Researcher: A phenylalanine stands out at this site, on a strand beside a helix rich in alanine and glutamine. The target is a bacterial flavodoxin-like fold domain-containing protein, and the design is a 77-residue minibinder.

Target: MSNPLVIVAHPDLSQSRINAKWIAALRQEPSIAVDDLYGRYPDEVIDVQAEQQRLASHERIVLQFPFHWYNCPPLLKKWLDVVLEHGWAYGHGGDALKGKQLGIAVSTWSKPEDYRKDGRYGRTMDELTSPFEVTALRVGMRYLPGFFLNGVGDIDDQQLAANALAYRAHVQQGERASR

Starting binder: SKKKKKKKKKKIIKKAKKLLKEAFKEGDKKKKKQAKALLKALVESGDEELVLAFLVLAQQNNALKYFSSVVAIFLSR

How do they meet?

Modeller: All structures and binding effects here are computed, not measured. That phenylalanine is the target's Phe147. The binder's Gln59 lies against it and hydrogen-bonds to the backbone of the target's Phe148. Gln59 belongs to binder helix 3, whose Leu52, Leu55 and Val56 cover the target helix from Leu165 to His170. Binder helix 4 brings Leu64, Lys65, Ser68, Val71, Ala72, Phe74 and Leu75 against the target's stretch from Gln158 to Ala166. Each variant is compared with the incumbent, the best design so far.

Researcher: What does S68K do in helix 4?

Modeller: It ranks about level with the starting design, which stays the incumbent. Ser68 touches the target's Gln159. Lysine keeps that contact, reaches Gln158 and forms a salt bridge with Asp156. The charge pair brings no net gain, perhaps because water competes for both partners.

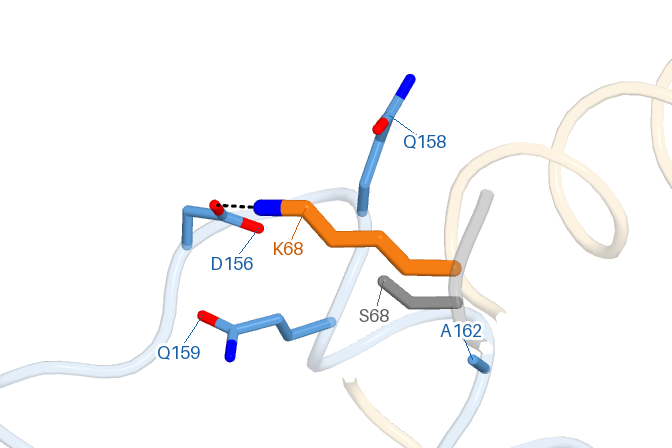
S68K beside target Asp156, Gln158 and Gln159, with the old side chain gray, the new one orange and target residues blue. Here and below, any dashes link polar atoms that lie close in one sampled model; only those that persist from model to model count as bonds in the text.

Researcher: And L55A with L64F?

Modeller: Predicted affinity falls sharply. Leu55 normally rests on the target's Leu165 and Ala166, and Leu64 on Asn163 and Ala166, but the variant has no reliable placement. Alanine may leave a hollow, or phenylalanine may crowd its neighbours; the pair doesn't tell us which.

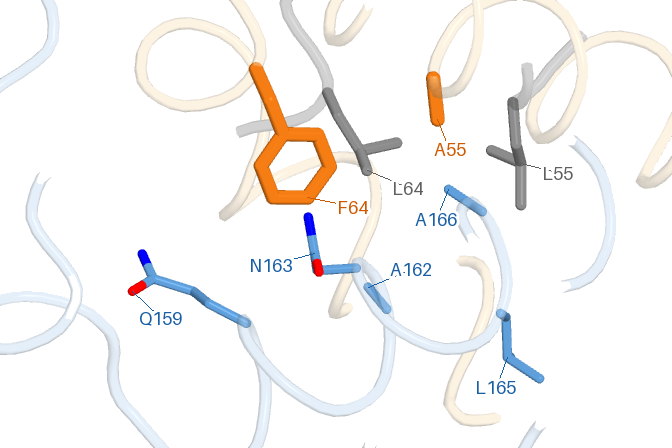
L55A and L64F near target Asn163, Leu165 and Ala166.

Researcher: What about L52Q and F74K together?

Modeller: That variant ranks far lower, and how it would dock is uncertain. Both original side chains cover the target's Leu165, with Leu52 also meeting Ala169. An amide and a charge are probably poor replacements on this nonpolar patch.

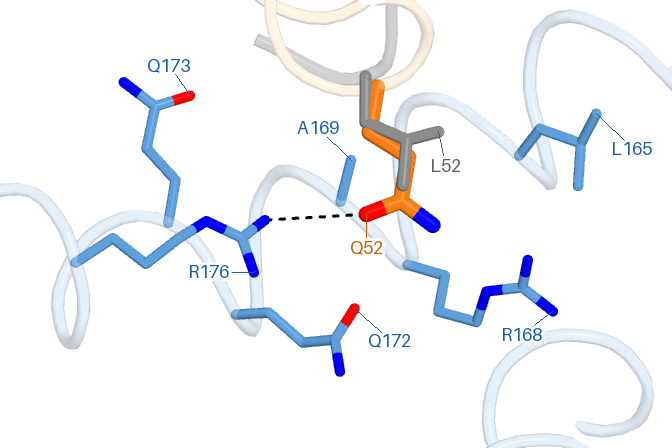
L52Q near target Leu165, Arg168 and Ala169.

Researcher: How does K65L with S68A fare?

Modeller: It scores far below the incumbent. Lys65 and Ser68 both meet the target's Gln159, and with both replaced, no dependable complex emerges. Nonpolar side chains may be ill suited to this polar end of the site.

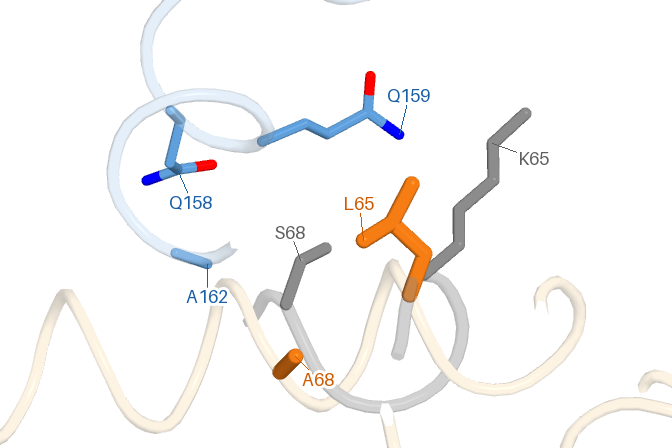
K65L and S68A near target Gln158, Gln159 and Ala162.

Researcher: What happens with K17E, in helix 1?

Modeller: It is predicted to bind more tightly and becomes the incumbent. Neither lysine nor glutamate keeps in touch with the target, so contacts don't explain the gain. One possibility is that a negative charge eases repulsion in this lysine-rich part of the binder.

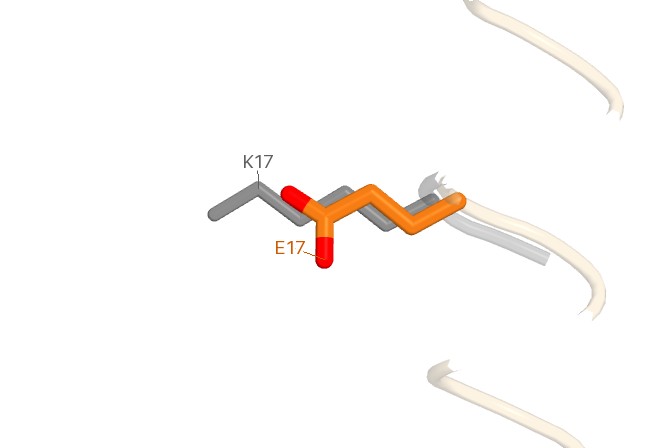
K17E, with no target residue near enough to draw.

Researcher: And I13D with Q59L?

Modeller: The pair ranks far lower, with no trustworthy binding position. Ile13, in helix 1, makes no lasting target contact, though aspartate there could disturb the binder's fold. At position 59, leucine cannot make glutamine's hydrogen bond to the target's Phe148 backbone. Either could be responsible.

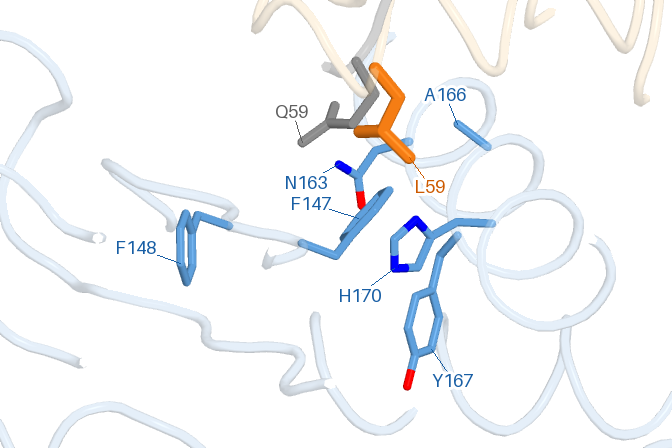
Q59L, overlaid on the earlier design's pose, near target Phe147, Phe148 and Asn163.

Researcher: What comes of Q60R with V71P?

Modeller: Predicted affinity falls. Gln60 only grazes the target's Pro145, whereas arginine lies against it and hydrogen-bonds to His170. Binder Val56 also gains the target's Ala166, and Gln59 bonds to Asn163. But proline gives up Val71's contact with Ala162, while binder Leu55 leaves Leu165 and Ala72 leaves Gln158. Proline may distort helix 4 enough to outweigh the new bonds, though neither mutation is isolated.

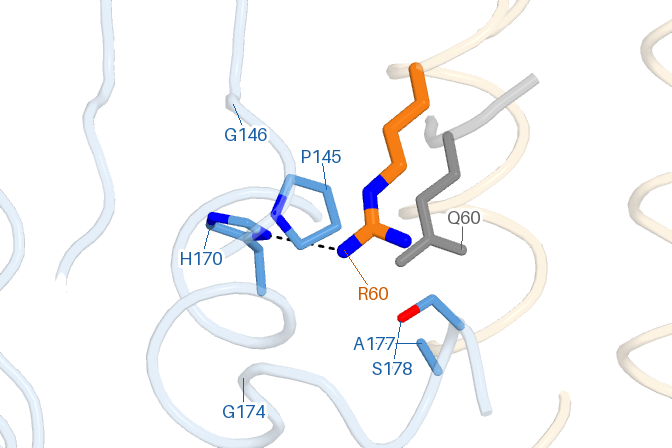
Q60R near target Pro145 and His170.

Researcher: How about Q59N, in helix 3?

Modeller: It ranks higher and takes over as incumbent, keeping K17E. Asparagine still lies against the target's Phe147, but the hydrogen bond to Phe148 is not seen in this variant. The shorter amide may fit more easily beside the strand; the contacts alone don't account for the gain.

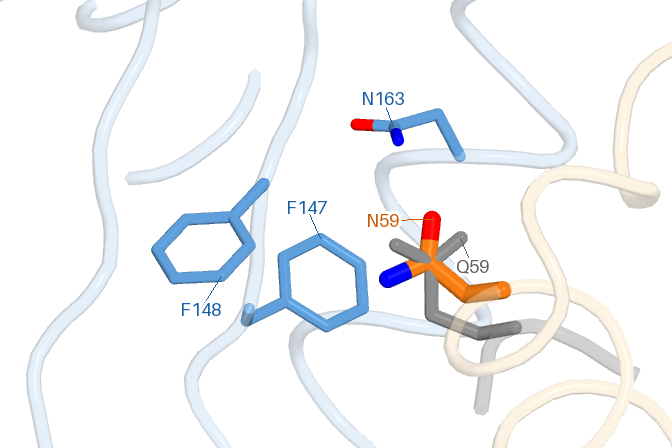
Q59N beside target Phe147, Phe148 and Asn163.

Researcher: And L55Q with L75N?

Modeller: This variant is predicted to bind far more weakly and finds no convincing pose. Both leucines touch the target's Leu165, and Leu55 also covers Ala166. Glutamine may be too polar at 55, or asparagine too short for its polarity to be useful at 75.

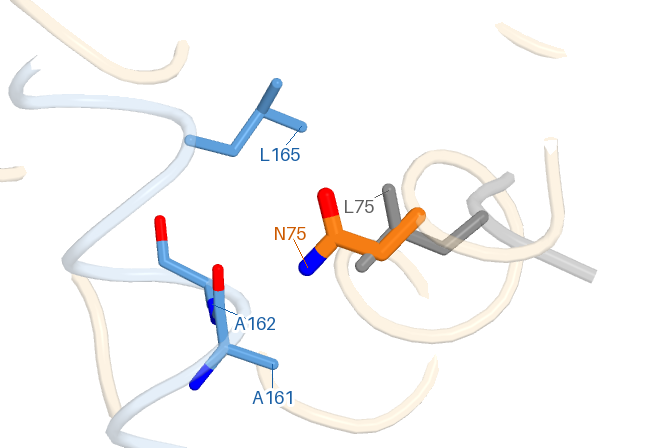
L75N, overlaid on the earlier design's pose, near target Ala161, Ala162 and Leu165.

Researcher: What does L55V with Q60F give?

Modeller: A score far below the incumbent's. Valine keeps the target's Ala166 but no longer reaches Leu165. Phenylalanine finds no stable partner, where Gln60 at least brushed Pro145. Every variant replacing Leu55 has ranked far lower, suggesting leucine's reach and nonpolar character matter, although each carries a second mutation.

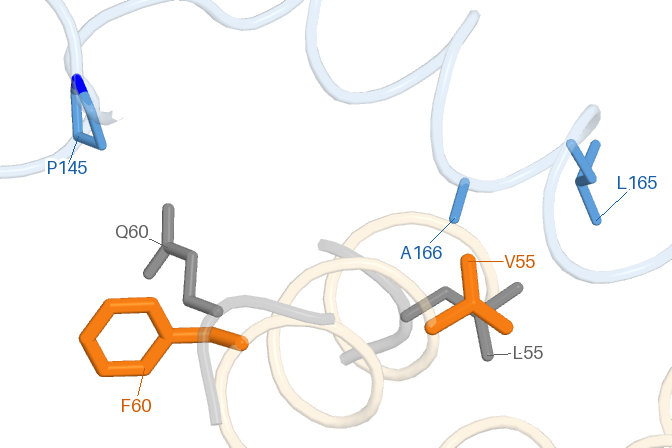
L55V and Q60F near target Pro145, Leu165 and Ala166.

Researcher: What about K65L alone?

Modeller: It ranks lower. Leucine still touches the target's Gln159, and binder Leu64 picks up Ala166, so no lost contact explains the drop. Lysine's charged tip may suit these polar surroundings better. The earlier pairing with S68A fell further, hinting that Ser68 contributes too, though the incumbent has since changed.

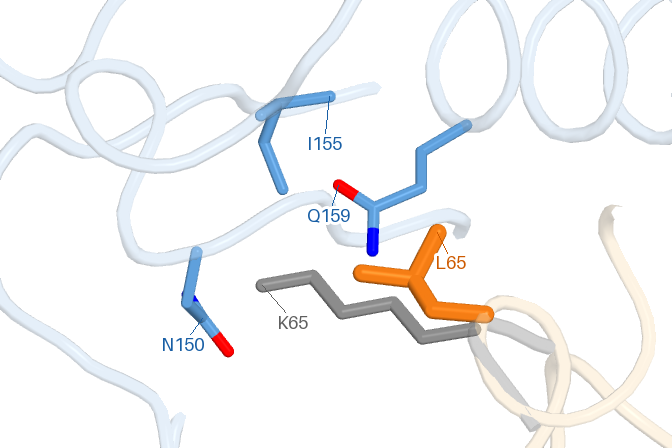
K65L near target Asn150, Ile155 and Gln159.

Researcher: And A53L with F74Y?

Modeller: Predicted affinity drops steeply. Ala53, in helix 3, hardly reaches the target's Gln173, while leucine meets both Gln173 and Arg176. Tyrosine stays on Leu165, as Phe74 does. The added contact doesn't explain the loss, but each mutation may be a chemical mismatch: leucine against polar residues, and a hydroxyl near a nonpolar patch.

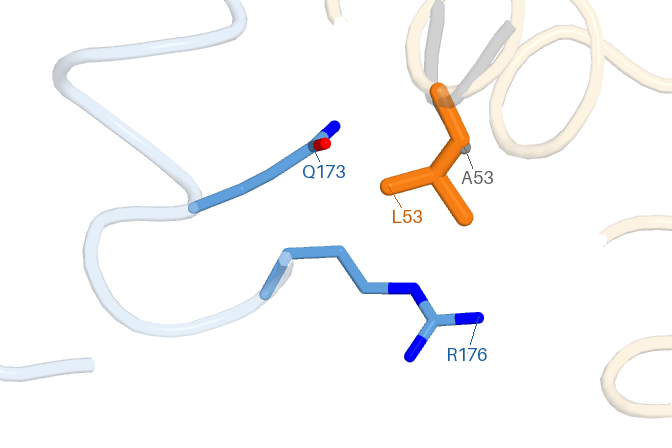
A53L beside target Gln173 and Arg176.

Researcher: What does N59L do by itself?

Modeller: It ranks far lower. Asn59 sits against the target's Phe147, but with leucine the binder cannot be placed with confidence. Both amides are accommodated here and both leucine variants fall steeply, so this spot probably needs a side chain able to hydrogen-bond, despite the neighbouring aromatic ring.

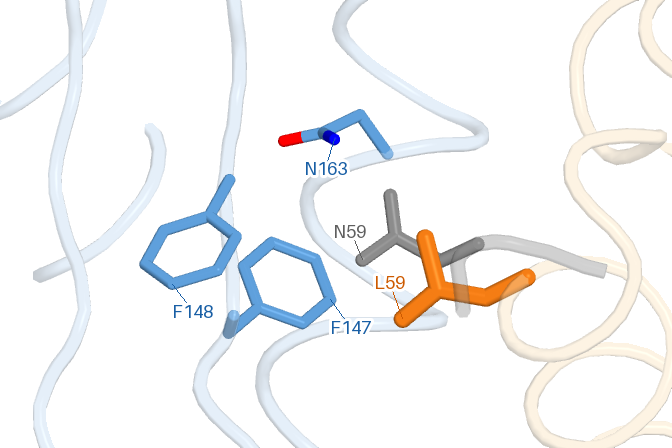
N59L near target Phe147, Phe148 and Asn163.

Researcher: How does L75F compare?

Modeller: It scores below the incumbent. The ring keeps Leu75's contact with the target's Leu165 and adds Ala161, and binder Asn59 gains a hydrogen bond to Asn163. However, binder Leu52, Leu55 and Phe74 all lose Leu165. The bulkier side chain seems to gain its place at its neighbours' expense.

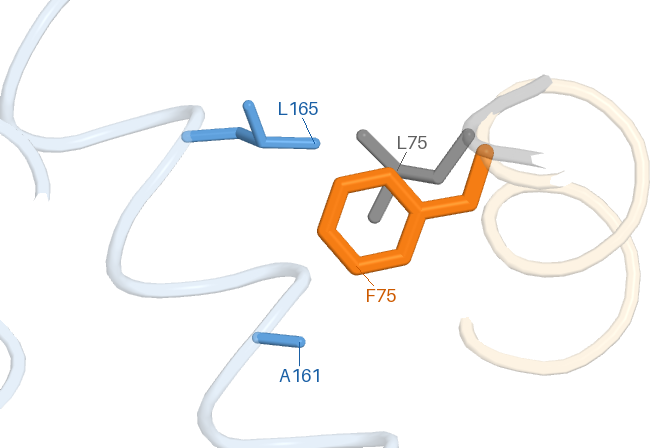
L75F beside target Ala161 and Leu165.

Researcher: And F74W?

Modeller: It is predicted to bind more weakly. Tryptophan only skims the target's Leu165, which Phe74 sits against, and binder Leu55 loses that residue too. New contacts from binder Val56 to Ala166 and Asn59 to Asn163 don't make up for it. With the lysine and tyrosine variants, this suggests phenylalanine has a fitting size and lack of polarity.

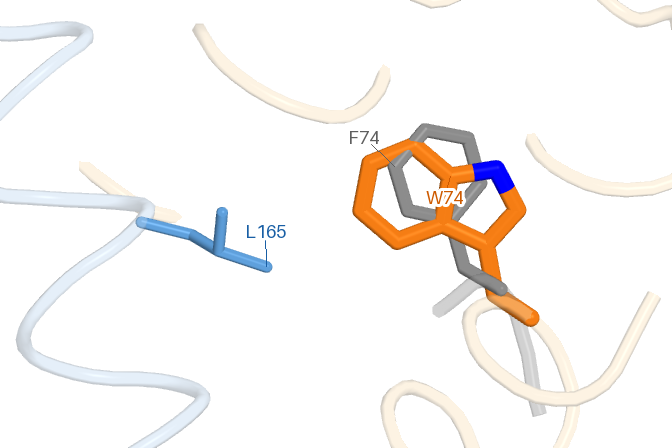
F74W beside target Leu165.

Researcher: What happens with V56H?

Modeller: Predicted affinity falls a long way, and no credible bound arrangement remains. Val56 nestles against the target's Ala169 and His170. Alanine's small side chain lets helices approach closely, probably leaving little room for a larger, polar ring.

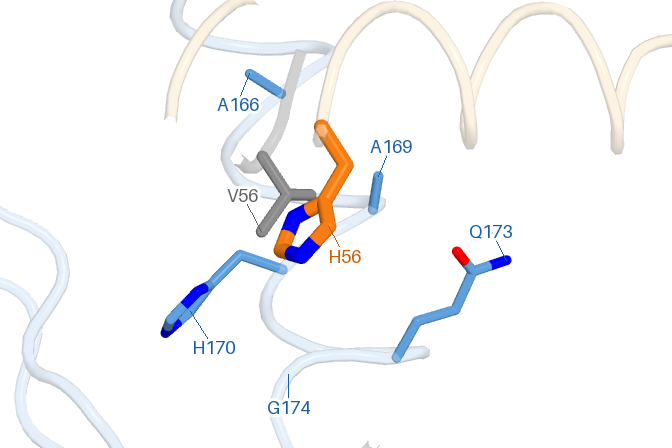
V56H near target Ala166, Ala169, His170 and Gln173.

Researcher: And S69P with L75Q?

Modeller: The variant ranks higher and becomes the incumbent. Position 69, in helix 4, just brushes the target's Gln158 as either serine or proline. Gln75 retains leucine's contact with Leu165, adds Ala161 and hydrogen-bonds to that alanine's backbone. Glutamine may be long enough to cover the patch while offering its amide, which the shorter asparagine might not manage. That reading is tentative, since proline could also contribute by reshaping the helix.

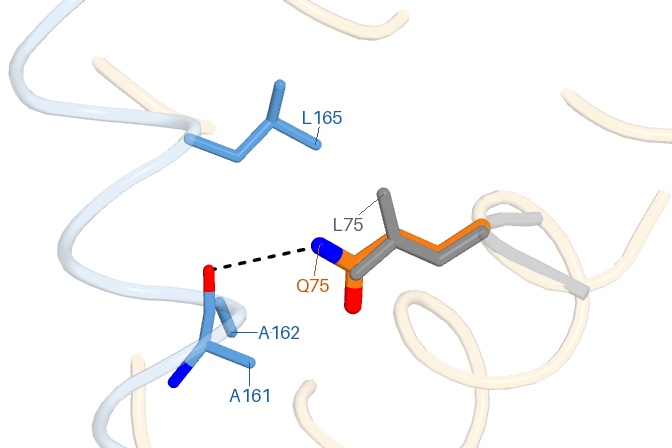
L75Q beside target Ala161, Ala162 and Leu165.

Researcher: Which design is best overall?

Modeller: The one carrying K17E, Q59N, S69P and L75Q. It ranks far higher than the start, with a confidently predicted interface. In this complex, binder Asn59 hydrogen-bonds to both the target's Phe148 backbone and Asn163.

Final binder: SKKKKKKKKKKIIKKAEKLLKEAFKEGDKKKKKQAKALLKALVESGDEELVLAFLVLANQNNALKYFSPVVAIFQSR

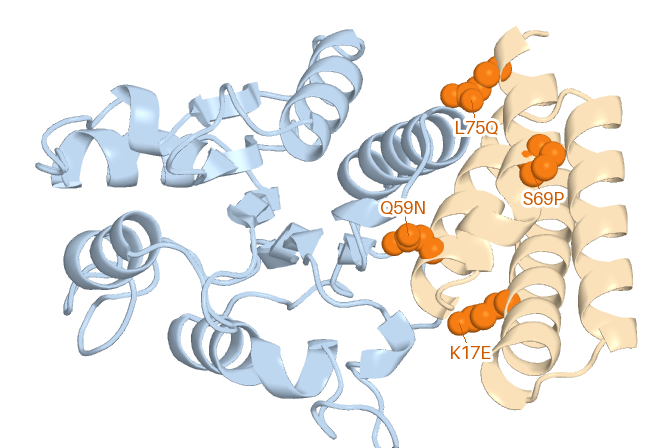
The final complex, with the target pale blue, the binder pale orange and side chains that differ from the start shown as orange spheres.

Researcher: So what does this target want from a binder?

Modeller: The predictions favor a snug, nonpolar cover for the target's Leu165, Ala166 and Ala169, supplied by binder Leu52, Leu55 and Phe74, with a compact valine at 56 against Ala169 and His170. On the same target helix, binder Leu64 meets Asn163 and Val71 meets Ala162, though both were changed only in pairs.

Around that patch they favor polar side chains: a short amide at 59 beside the target's Phe147 and Phe148, lysine at 65 and serine or lysine at 68 near Gln159, and glutamine at 75 by Ala161, in company with Pro69. Away from the interface, glutamate is preferred to lysine at 17.

They disfavor leucine at 59 or 65, larger rings at 56, 74 or 75, and probably shorter or polar replacements for Leu55. A new salt bridge or hydrogen bond is no guarantee of higher predicted affinity, and every variant seen to pull Leu55 off the target's Leu165 ranks lower.